# Reading a nanobody's interface with a DUF1797 protein, one mutation at a time

The target is a DUF1797 family protein from Planococcaceae: MQVDHIKAFLETMCEYNTTRINQVFTSEEGHSLSIRCLPDTRTFEITDSQTQEIRYNDSVEETAEYVIAFLASHNFSSNS

The starting binder is a 126-residue nanobody: EVQLVESGGGLVQPGGSLRLSCAASGRISGILMVAWFRQAPGQEREFVAGIDWNYDNSLYADSVRGRFTNSRDNSKNTLYLQMNSLRAEDTAVYYCAAAVRRPDYYGGRGFEFAYWGQGTLVTVSS

In silico complex, binder last:
């Protein structure tokens, strides 16, 4: 998935957060990240569903790069 | 440059189902995401659901997650929204919109929903 596409998702979460949006990114191995934008902020809360570890990041770029790296480390993509 | 045409709205009873369609044409190669928004009378337009144009990733507002499902038919350049377990509060005009990258933008938001359909009315009434 290209970084610009992930950034569009992340920016949409914050722009339209009055409806509270949560996104789950799942690798083919079943590892997943759950992401939301914290209410009234532009800070992403990133939860690793396997370890329950929580990260916070207020950069769309850094968060998108983290998602890409996460999926690549746990992905058996058919398009690669 | 992008045209979006919604269809599939109508009158349905609570608990019922509808499937909305959004057909895209024109310069569609630049689309990042297509999303559904809705607006009820006297309310602000709100995000409902979005799907990546090229990848199988979907984004849902909390109020519709589990009831609404995005899908895409790439051969027809068409996005679908399957709406199940409809409630009276789902009554609104539903719009599809296409997000594209802002050209040469430095800083701030790098995309915008620049193209919108005409809307299709969904009424959920007992």
């Amino acid at each position: 998935m290209q970084v610009d596409h992930i950034k569009a998702f992340l920016e949409t979460m914050c722009e339209y957060n009055t409806t509270r949006i949560n996104q789950v990114f799942t690798s083919e191995e079943g590892h997943s990240l759950s992401i939301r934008c914290l209410p009234d902020t532009r800070t992403f809360e990133i939860t690793d569903s396997q370890t329950q570890e929580i990260r916070y990041n207020d950069s769309v770029e850094e968060t998108a790069e983290y998602v890409i790296a996460f999926l690549a480390s746990h992905n058996f993509s058919s398009n690669s | 440059e992008v045209q979006l045409v919604e269809s599939g709205g109508g009158l349905v009873q609570p608990g019922g189902s509808l499937r909305l369609s959004c057909a895209a044409s024109g310069r569609i190669s630049g689309i990042l995401m297509v999303a559904w928004f809705r607006q009820a009378p006297g309310q602000e337009r709100e995000f409902v659901a979005g799907i990546d144009w090229n990848y199988d990733n979907s984004l849902y507002a909390d109020s519709v997650r589990g009831r609404f499902t995005n899908s895409r038919d790439n051969s027809k350049n068409t996005l679908y929204l399957q709406m199940n377990s409809l409630r009276a509060e789902d009554t609104a005009v539903y719009y599809c919109a296409a997000a594209v990258r802002r050209p040469d933008y430095y800083g701030g938001r790098g995309f915008e929903f620049a193209y919108w359909g005409q809307g299709t009315l969904v009424t959920v009434s007992s």

The site lies near the target's N-terminus. A helical face displays Asp4, His5, Ala8, Phe9, Glu11, Thr12 and Tyr16, and a loop with Thr19 and Arg20 leads into a strand carrying Ile21, Asn22 and Gln23. The nanobody meets this surface with all three CDR loops and part of its framework. Its residues are numbered sequentially along the chain, without an antibody numbering scheme.

Every structure and every effect on binding described here is computed by a structure prediction model, and none is measured. Each mutant is made from the best design so far and compared with it.

## Leu59→Glu

Leu59→Glu scores far below the starting design. The binder's Leu59, in CDR2, rests against the target's Phe9, Thr12, Met13, Ile21 and Gln23, where helix and strand come together. The mutant cannot be placed reliably, so its contacts are unknown. Burying a negative charge in this largely nonpolar patch would probably be costly, and leucine stays for now.

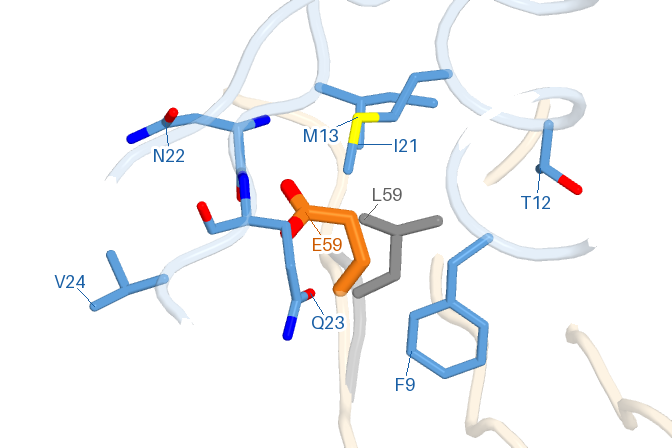
Leu59→Glu laid onto the earlier design's pose, with the old side chain in gray, the new one in orange, and target residues including Phe9, Met13 and Ile21 in blue. Only one of the repeated predictions is pictured each time, with dashes for its possible hydrogen bonds; the discussion ignores those that don't recur across predictions.

## Leu59→Gly

With Leu59→Gly, predicted binding is much stronger. Leucine's side-chain contacts disappear, and Gly59 makes a backbone hydrogen bond to the target's Gln23. Next door, the binder's Tyr60 gains a backbone-to-backbone hydrogen bond with the target's Asn22, and its Ala61 meets the target's Thr19. The binder's Asp52 and Asn57 lose contact with Phe9.

Leucine, for all its contacts, may have been holding the two backbones apart. Gly59 is carried forward.

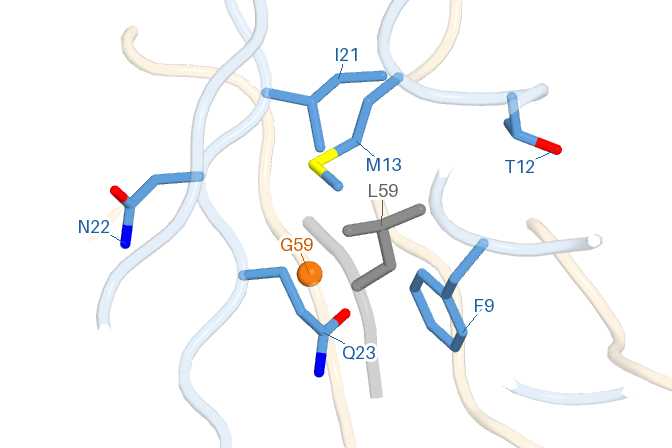
Leu59→Gly beside the target's Phe9, Ile21, Asn22 and Gln23.

## Phe111→Asn

Phe111→Asn is disfavored by the calculation. In the best design so far, this CDR3 ring lies along the target's helix at Asp4, Lys7 and Ala8. Asparagine only grazes the target's Tyr16, and the binder's Arg109 ends up near the target's Arg42, another positive charge. A small polar amide seems unable to cover the helix as the ring does, so phenylalanine remains.

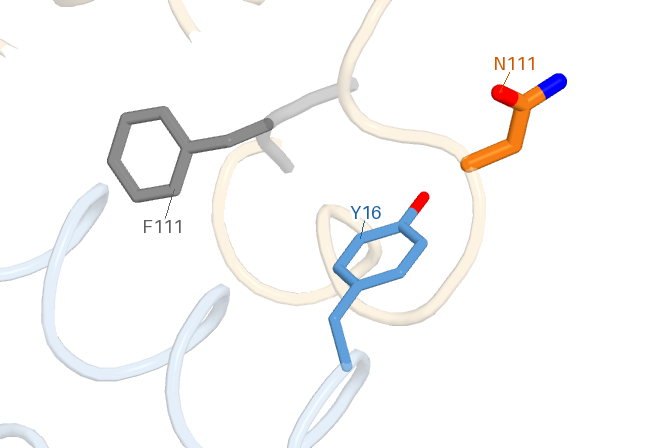
Phe111→Asn near the target's Tyr16, with the old binder laid onto the new pose.

## Ile51→Leu

Ile51→Leu scores about level with the best design so far. Either side chain at this CDR2 position makes only glancing contact with the target's Phe9. The binder's Phe111 gains contact with the target's Thr12, while Ser58 and Gly59 lose their backbone hydrogen bonds to the target's Gln23. Swapping similar nonpolar residues appears to matter little here, and Ile51 is retained.

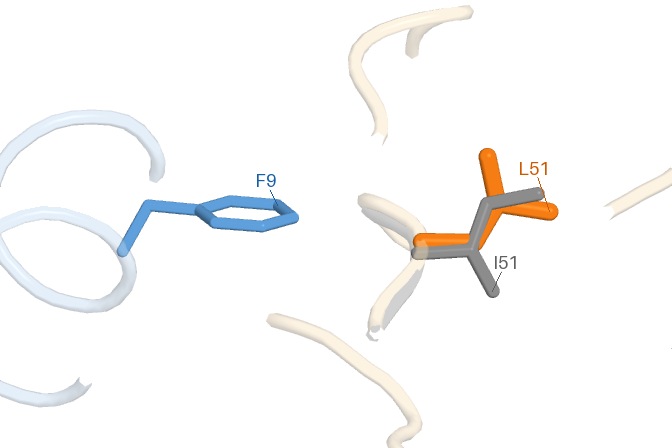
Ile51→Leu next to the target's Phe9.

## Gly50→Phe

Gly50→Phe is inferior by the score. Glycine at this CDR2 position hardly reaches the target's Phe9, whereas the new ring presses against Phe9, Thr12 and Ile21. Elsewhere, the binder's Phe47 loses a backbone hydrogen bond to the target's Thr19, and its Leu32 and Arg65 come away from the target's Ala8 and Asn22, respectively.

The ring enters the patch that Leu59 once occupied and may act as a similar wedge. Gly50 stays.

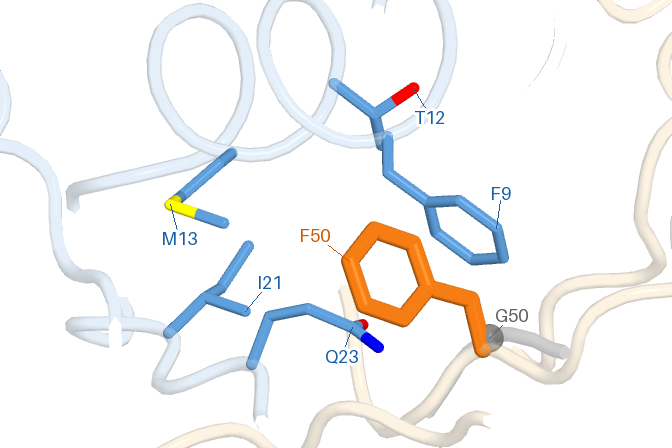
Gly50→Phe facing the target's Phe9, Thr12, Met13 and Ile21.

## Asn54→Thr

Asn54→Thr leaves predicted binding essentially unchanged. Asparagine in CDR2 leans on the target's His5, and threonine touches it more lightly, while the binder's Tyr55 picks up a contact with the target's Gln2. With no hydrogen bond to the target at stake, one small polar residue seems as suitable as the other. The mutation is not kept.

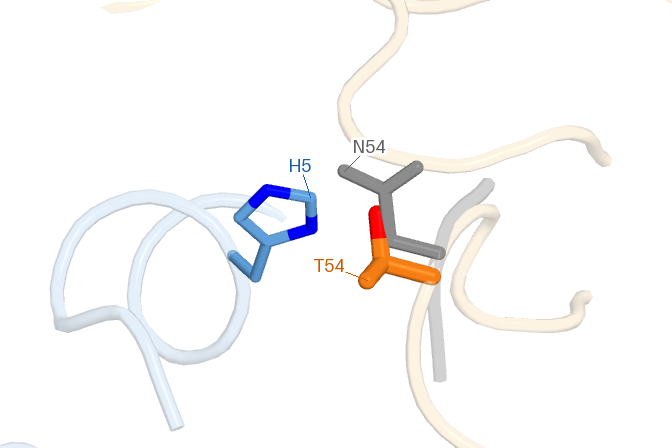
Asn54→Thr beside the target's His5.

## Ser58→His

The calculation has no clear preference for or against Ser58→His. Serine in CDR2 makes a backbone hydrogen bond to the target's Gln23, which gives way to faint histidine contacts with Phe9, Gln23 and Val24. The binder's Asp52 and Asn57 regain Phe9, and its Tyr55 trades the target's Met1 for Gln2. These small shifts may cancel, and Ser58 remains.

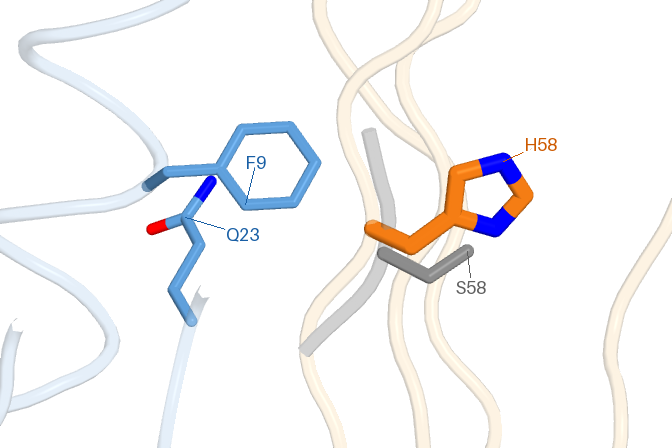
Ser58→His near the target's Phe9 and Gln23.

## Gly59→Ala

Gly59→Ala scores above the best design so far. The added methyl group sits against the target's Phe9 and Gln23, and the binder's Asp52 also recovers its contact with Phe9. Positions 58 and 59 give up their backbone hydrogen bonds to Gln23, but the pairing of the binder's Tyr60 with the target's Asn22 survives.

Alanine seems to fill a little empty space without pushing the backbones apart. Ala59 is carried forward.

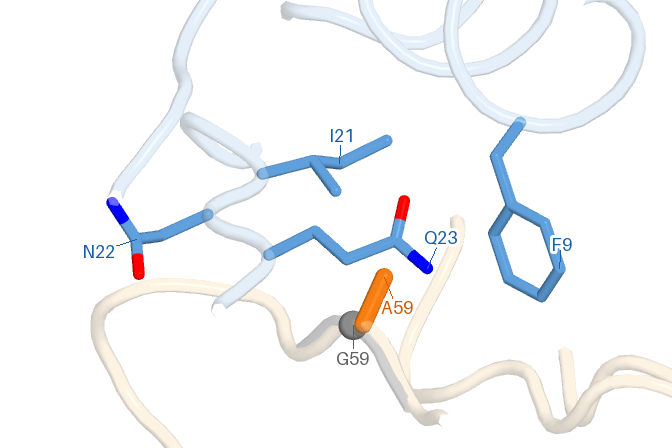
Gly59→Ala among the target's Phe9, Ile21, Asn22 and Gln23.

## Asn54→Val

Asn54→Val is neutral by the score. Valine rests on the target's His5 just as asparagine does, and no other contact changes. Together with the threonine result, this suggests that the position cares little whether a modest side chain is polar or nonpolar. Asn54 stays.

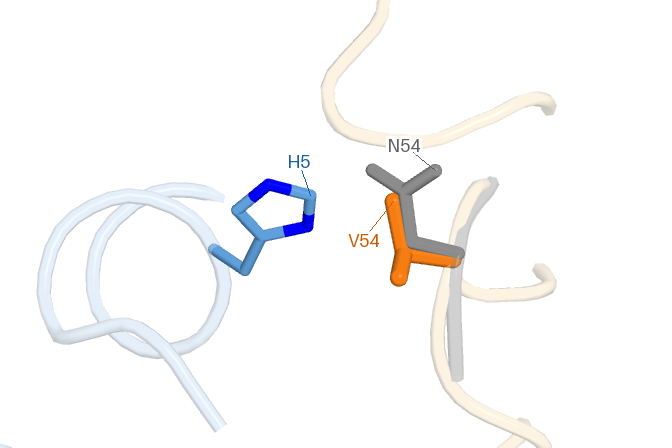
Asn54→Val against the target's His5.

## Asp52→Pro

Asp52→Pro is expected to hurt binding badly. The CDR2 aspartate hydrogen-bonds to the target's His5 and touches Met1, His5 and Phe9, of which proline keeps only Phe9. The binder's Leu32 also loses its backbone hydrogen bond to His5. New bonds from the binder's Tyr55 and Asn57, to the target's Gln2 and Gln23 respectively, do not compensate.

Losing two hydrogen bonds to His5 is a plausible cause, and proline's rigid ring may also strain the loop. Asp52 is retained.

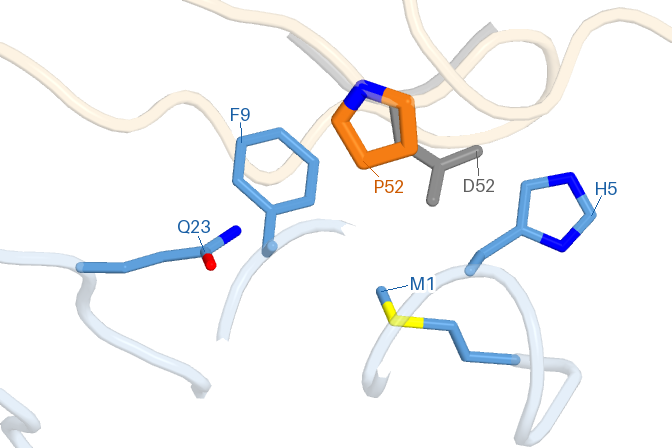
Asp52→Pro with the target's Met1, His5, Phe9 and Gln23.

## Phe111→Lys

Predicted binding is much weaker with Phe111→Lys. The ring now lies on the target's Ala8 and Glu11, while lysine merely brushes Glu15. Like charges approach in two places: the binder's Arg109 nears the target's Arg42, and the binder's Glu112 nears the target's Glu11. The framework's Glu46, Phe47 and Ala61 all lose interactions with the target's Thr19.

Despite the nearby glutamates, a positive charge is no substitute for the ring, which probably helps seat CDR3 on the helix. Phe111 stays.

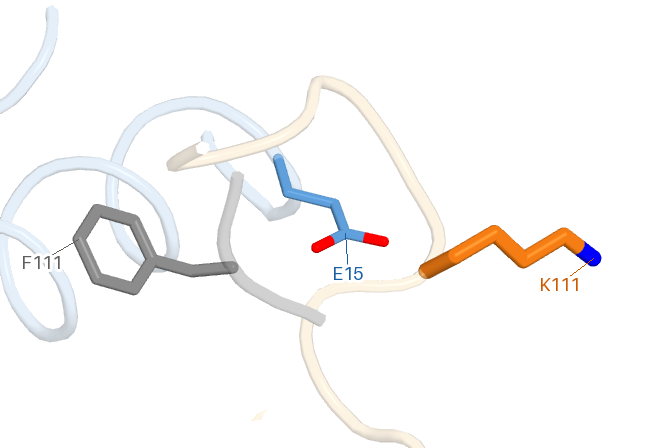
Phe111→Lys near the target's Glu15, with the old binder laid onto the new pose.

## Ala99→Lys

Ala99→Lys is favored by the calculation. Alanine at this CDR3 position has no consistent contact with the target. Lysine reaches the helix, lies against Ala8, and hydrogen-bonds to both the Ala8 backbone and Thr12. The only contact lost is between the binder's Arg65 and the target's Asn22.

The long side chain appears to bridge an unused gap and deliver its amino group to two acceptors, with no salt bridge involved. Lys99 is carried forward.

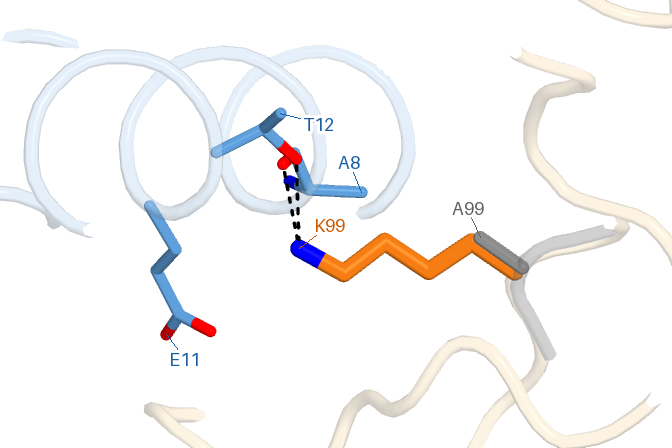
Ala99→Lys beside the target's Ala8, Glu11 and Thr12.

## Ala59→Thr

Ala59→Thr is far inferior by the score. Where alanine touches the target's Phe9 and Gln23, threonine touches Phe9 and Ile21 and hydrogen-bonds to Gln23 and the Asn22 backbone. The binder's Asn57 also bonds to Gln23, but its Tyr60 loses the backbone pairing with Asn22.

The branched, polar side chain may crowd the strand and compete for its backbone. Extra hydrogen bonds do not rescue this mutant, and Ala59 remains.

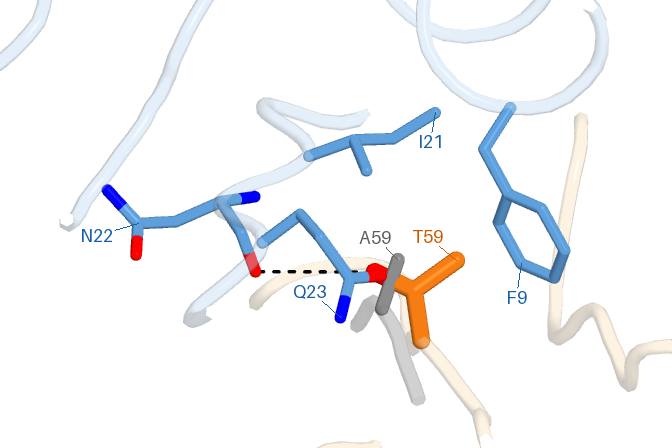
Ala59→Thr among the target's Phe9, Ile21, Asn22 and Gln23.

## Asp52→Asn

Asp52→Asn scores below the best design so far. Asparagine keeps the contact with the target's Phe9, but its hydrogen bond goes to the His5 backbone, and it no longer rests against that residue. The binder's Leu32 gains contact with the target's Asp4, and its Tyr55 bonds to the target's Gln2 backbone.

The two side chains are nearly the same shape, so the result suggests that a carboxylate is the better partner for the histidine ring. Asp52 stays.

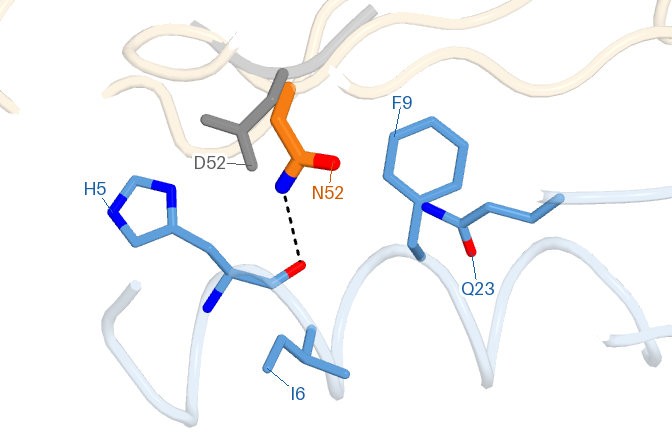
Asp52→Asn near the target's His5, Ile6, Phe9 and Gln23.

## Arg109→His

Arg109→His makes no real difference to predicted binding. The CDR3 arginine lies against the target's Glu11, whereas histidine finds no lasting partner. Elsewhere, the binder's Asn57 gains a hydrogen bond to the target's Gln23. The arginine contact seems dispensable, but the mutant offers no advantage and is set aside.

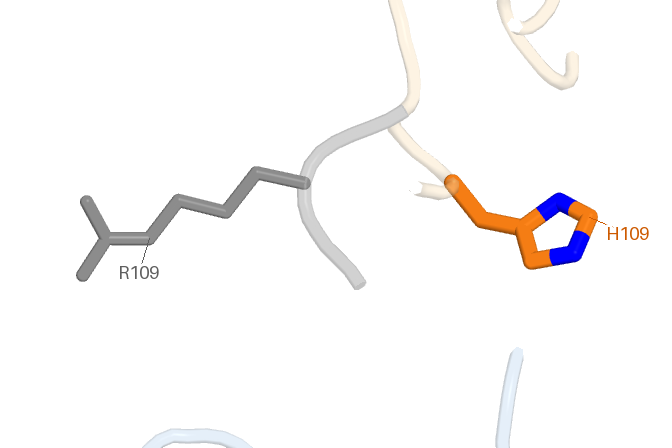
Arg109→His with the old binder laid onto the new pose and no target residue close enough to draw.

## Arg101→Thr

Arg101→Thr scores much the same as the best design so far. Arginine in CDR3 forms a salt bridge with the target's Asp4, which threonine scarcely reaches. However, the binder's Arg109 takes over the bridge, which may explain the even result. This mutant therefore does not show that Asp4 can be left unpaired. Arg101 is retained.

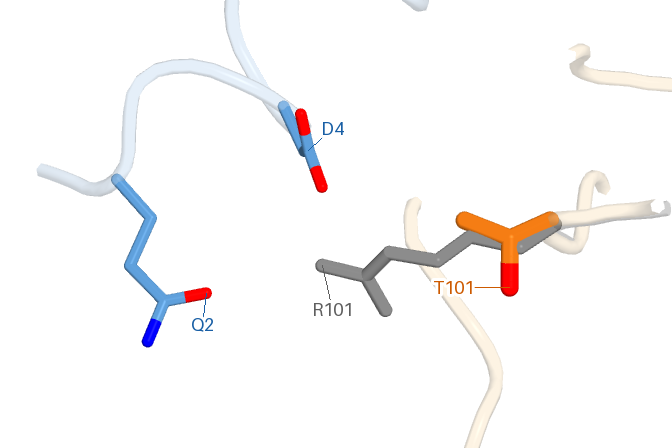
Arg101→Thr near the target's Gln2 and Asp4.

## Ala59→Met

Ala59→Met is disfavored by the calculation. Methionine keeps alanine's contacts with the target's Phe9 and Gln23 and adds Thr12 and Ile21, while the binder's Met33 loses the target's Ala8. As with leucine, a long side chain touches more of the patch yet seems to fit it less well. Being flexible and nonpolar may be why it costs less than threonine. Ala59 stays.

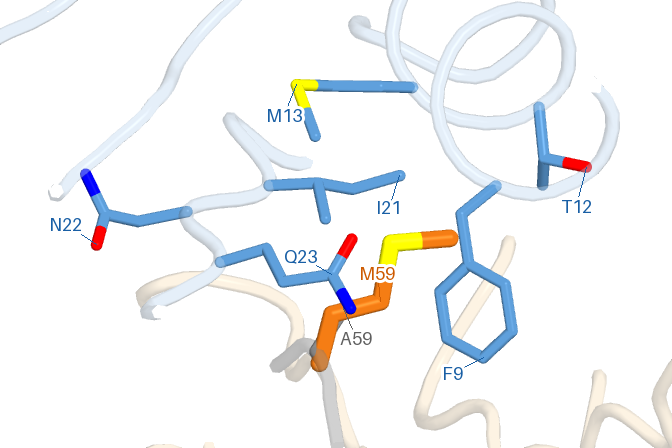
Ala59→Met against the target's Phe9, Thr12, Ile21 and Gln23.

## The final design

The best design overall carries Leu59→Ala/Ala99→Lys, with the alanine reached by way of glycine. It scores far above the start, and its interface is predicted with confidence.

Its sequence is: EVQLVESGGGLVQPGGSLRLSCAASGRISGILMVAWFRQAPGQEREFVAGIDWNYDNSAYADSVRGRFTNSRDNSKNTLYLQMNSLRAEDTAVYYCAAKVRRPDYYGGRGFEFAYWGQGTLVTVSS

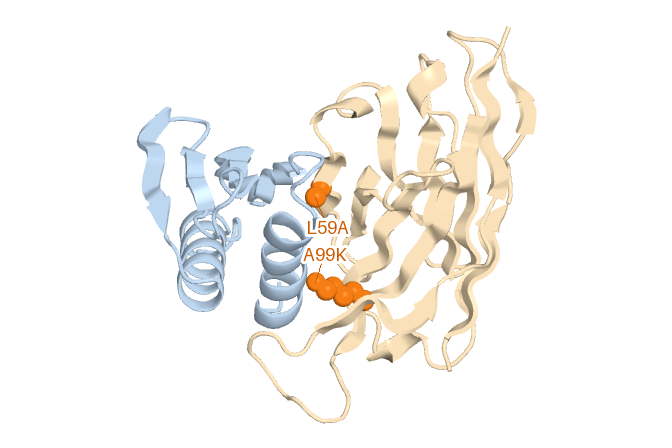
The whole final complex, with the target in pale blue, the binder in pale orange, and the side chains that differ from the start as orange spheres.

## What this target wants from a binder

Along the target's strand, the predictions favor a close backbone fit. The binder's Tyr60 pairs with Asn22, and its Asp62 pairs with Thr19 and Arg20 while forming a salt bridge to Arg20. Binder position 59 does best with alanine, followed by glycine among the accepted steps, and position 50 does better with glycine than with phenylalanine. Bulky, branched or charged side chains are best kept out of the patch around the target's Phe9 and Ile21, even when they add contacts.

Along the target's helix, the predictions favor aspartate at binder position 52 to engage His5, lysine at 99 to hydrogen-bond with Ala8 and Thr12, and phenylalanine at 111 to cover the surface from Asp4 to Glu11. Proline or asparagine at 52 and asparagine or lysine at 111 are the changes to avoid. The binder's Phe37, Phe47 and Phe113 surround the target's Tyr16, though no mutant tests their contribution.

Binder positions 51, 54, 58, 101 and 109 each tolerate the substitutions tried, without gaining from them. The predicted gains come from making room beside the target's strand and from reaching unused hydrogen-bond partners on its helix.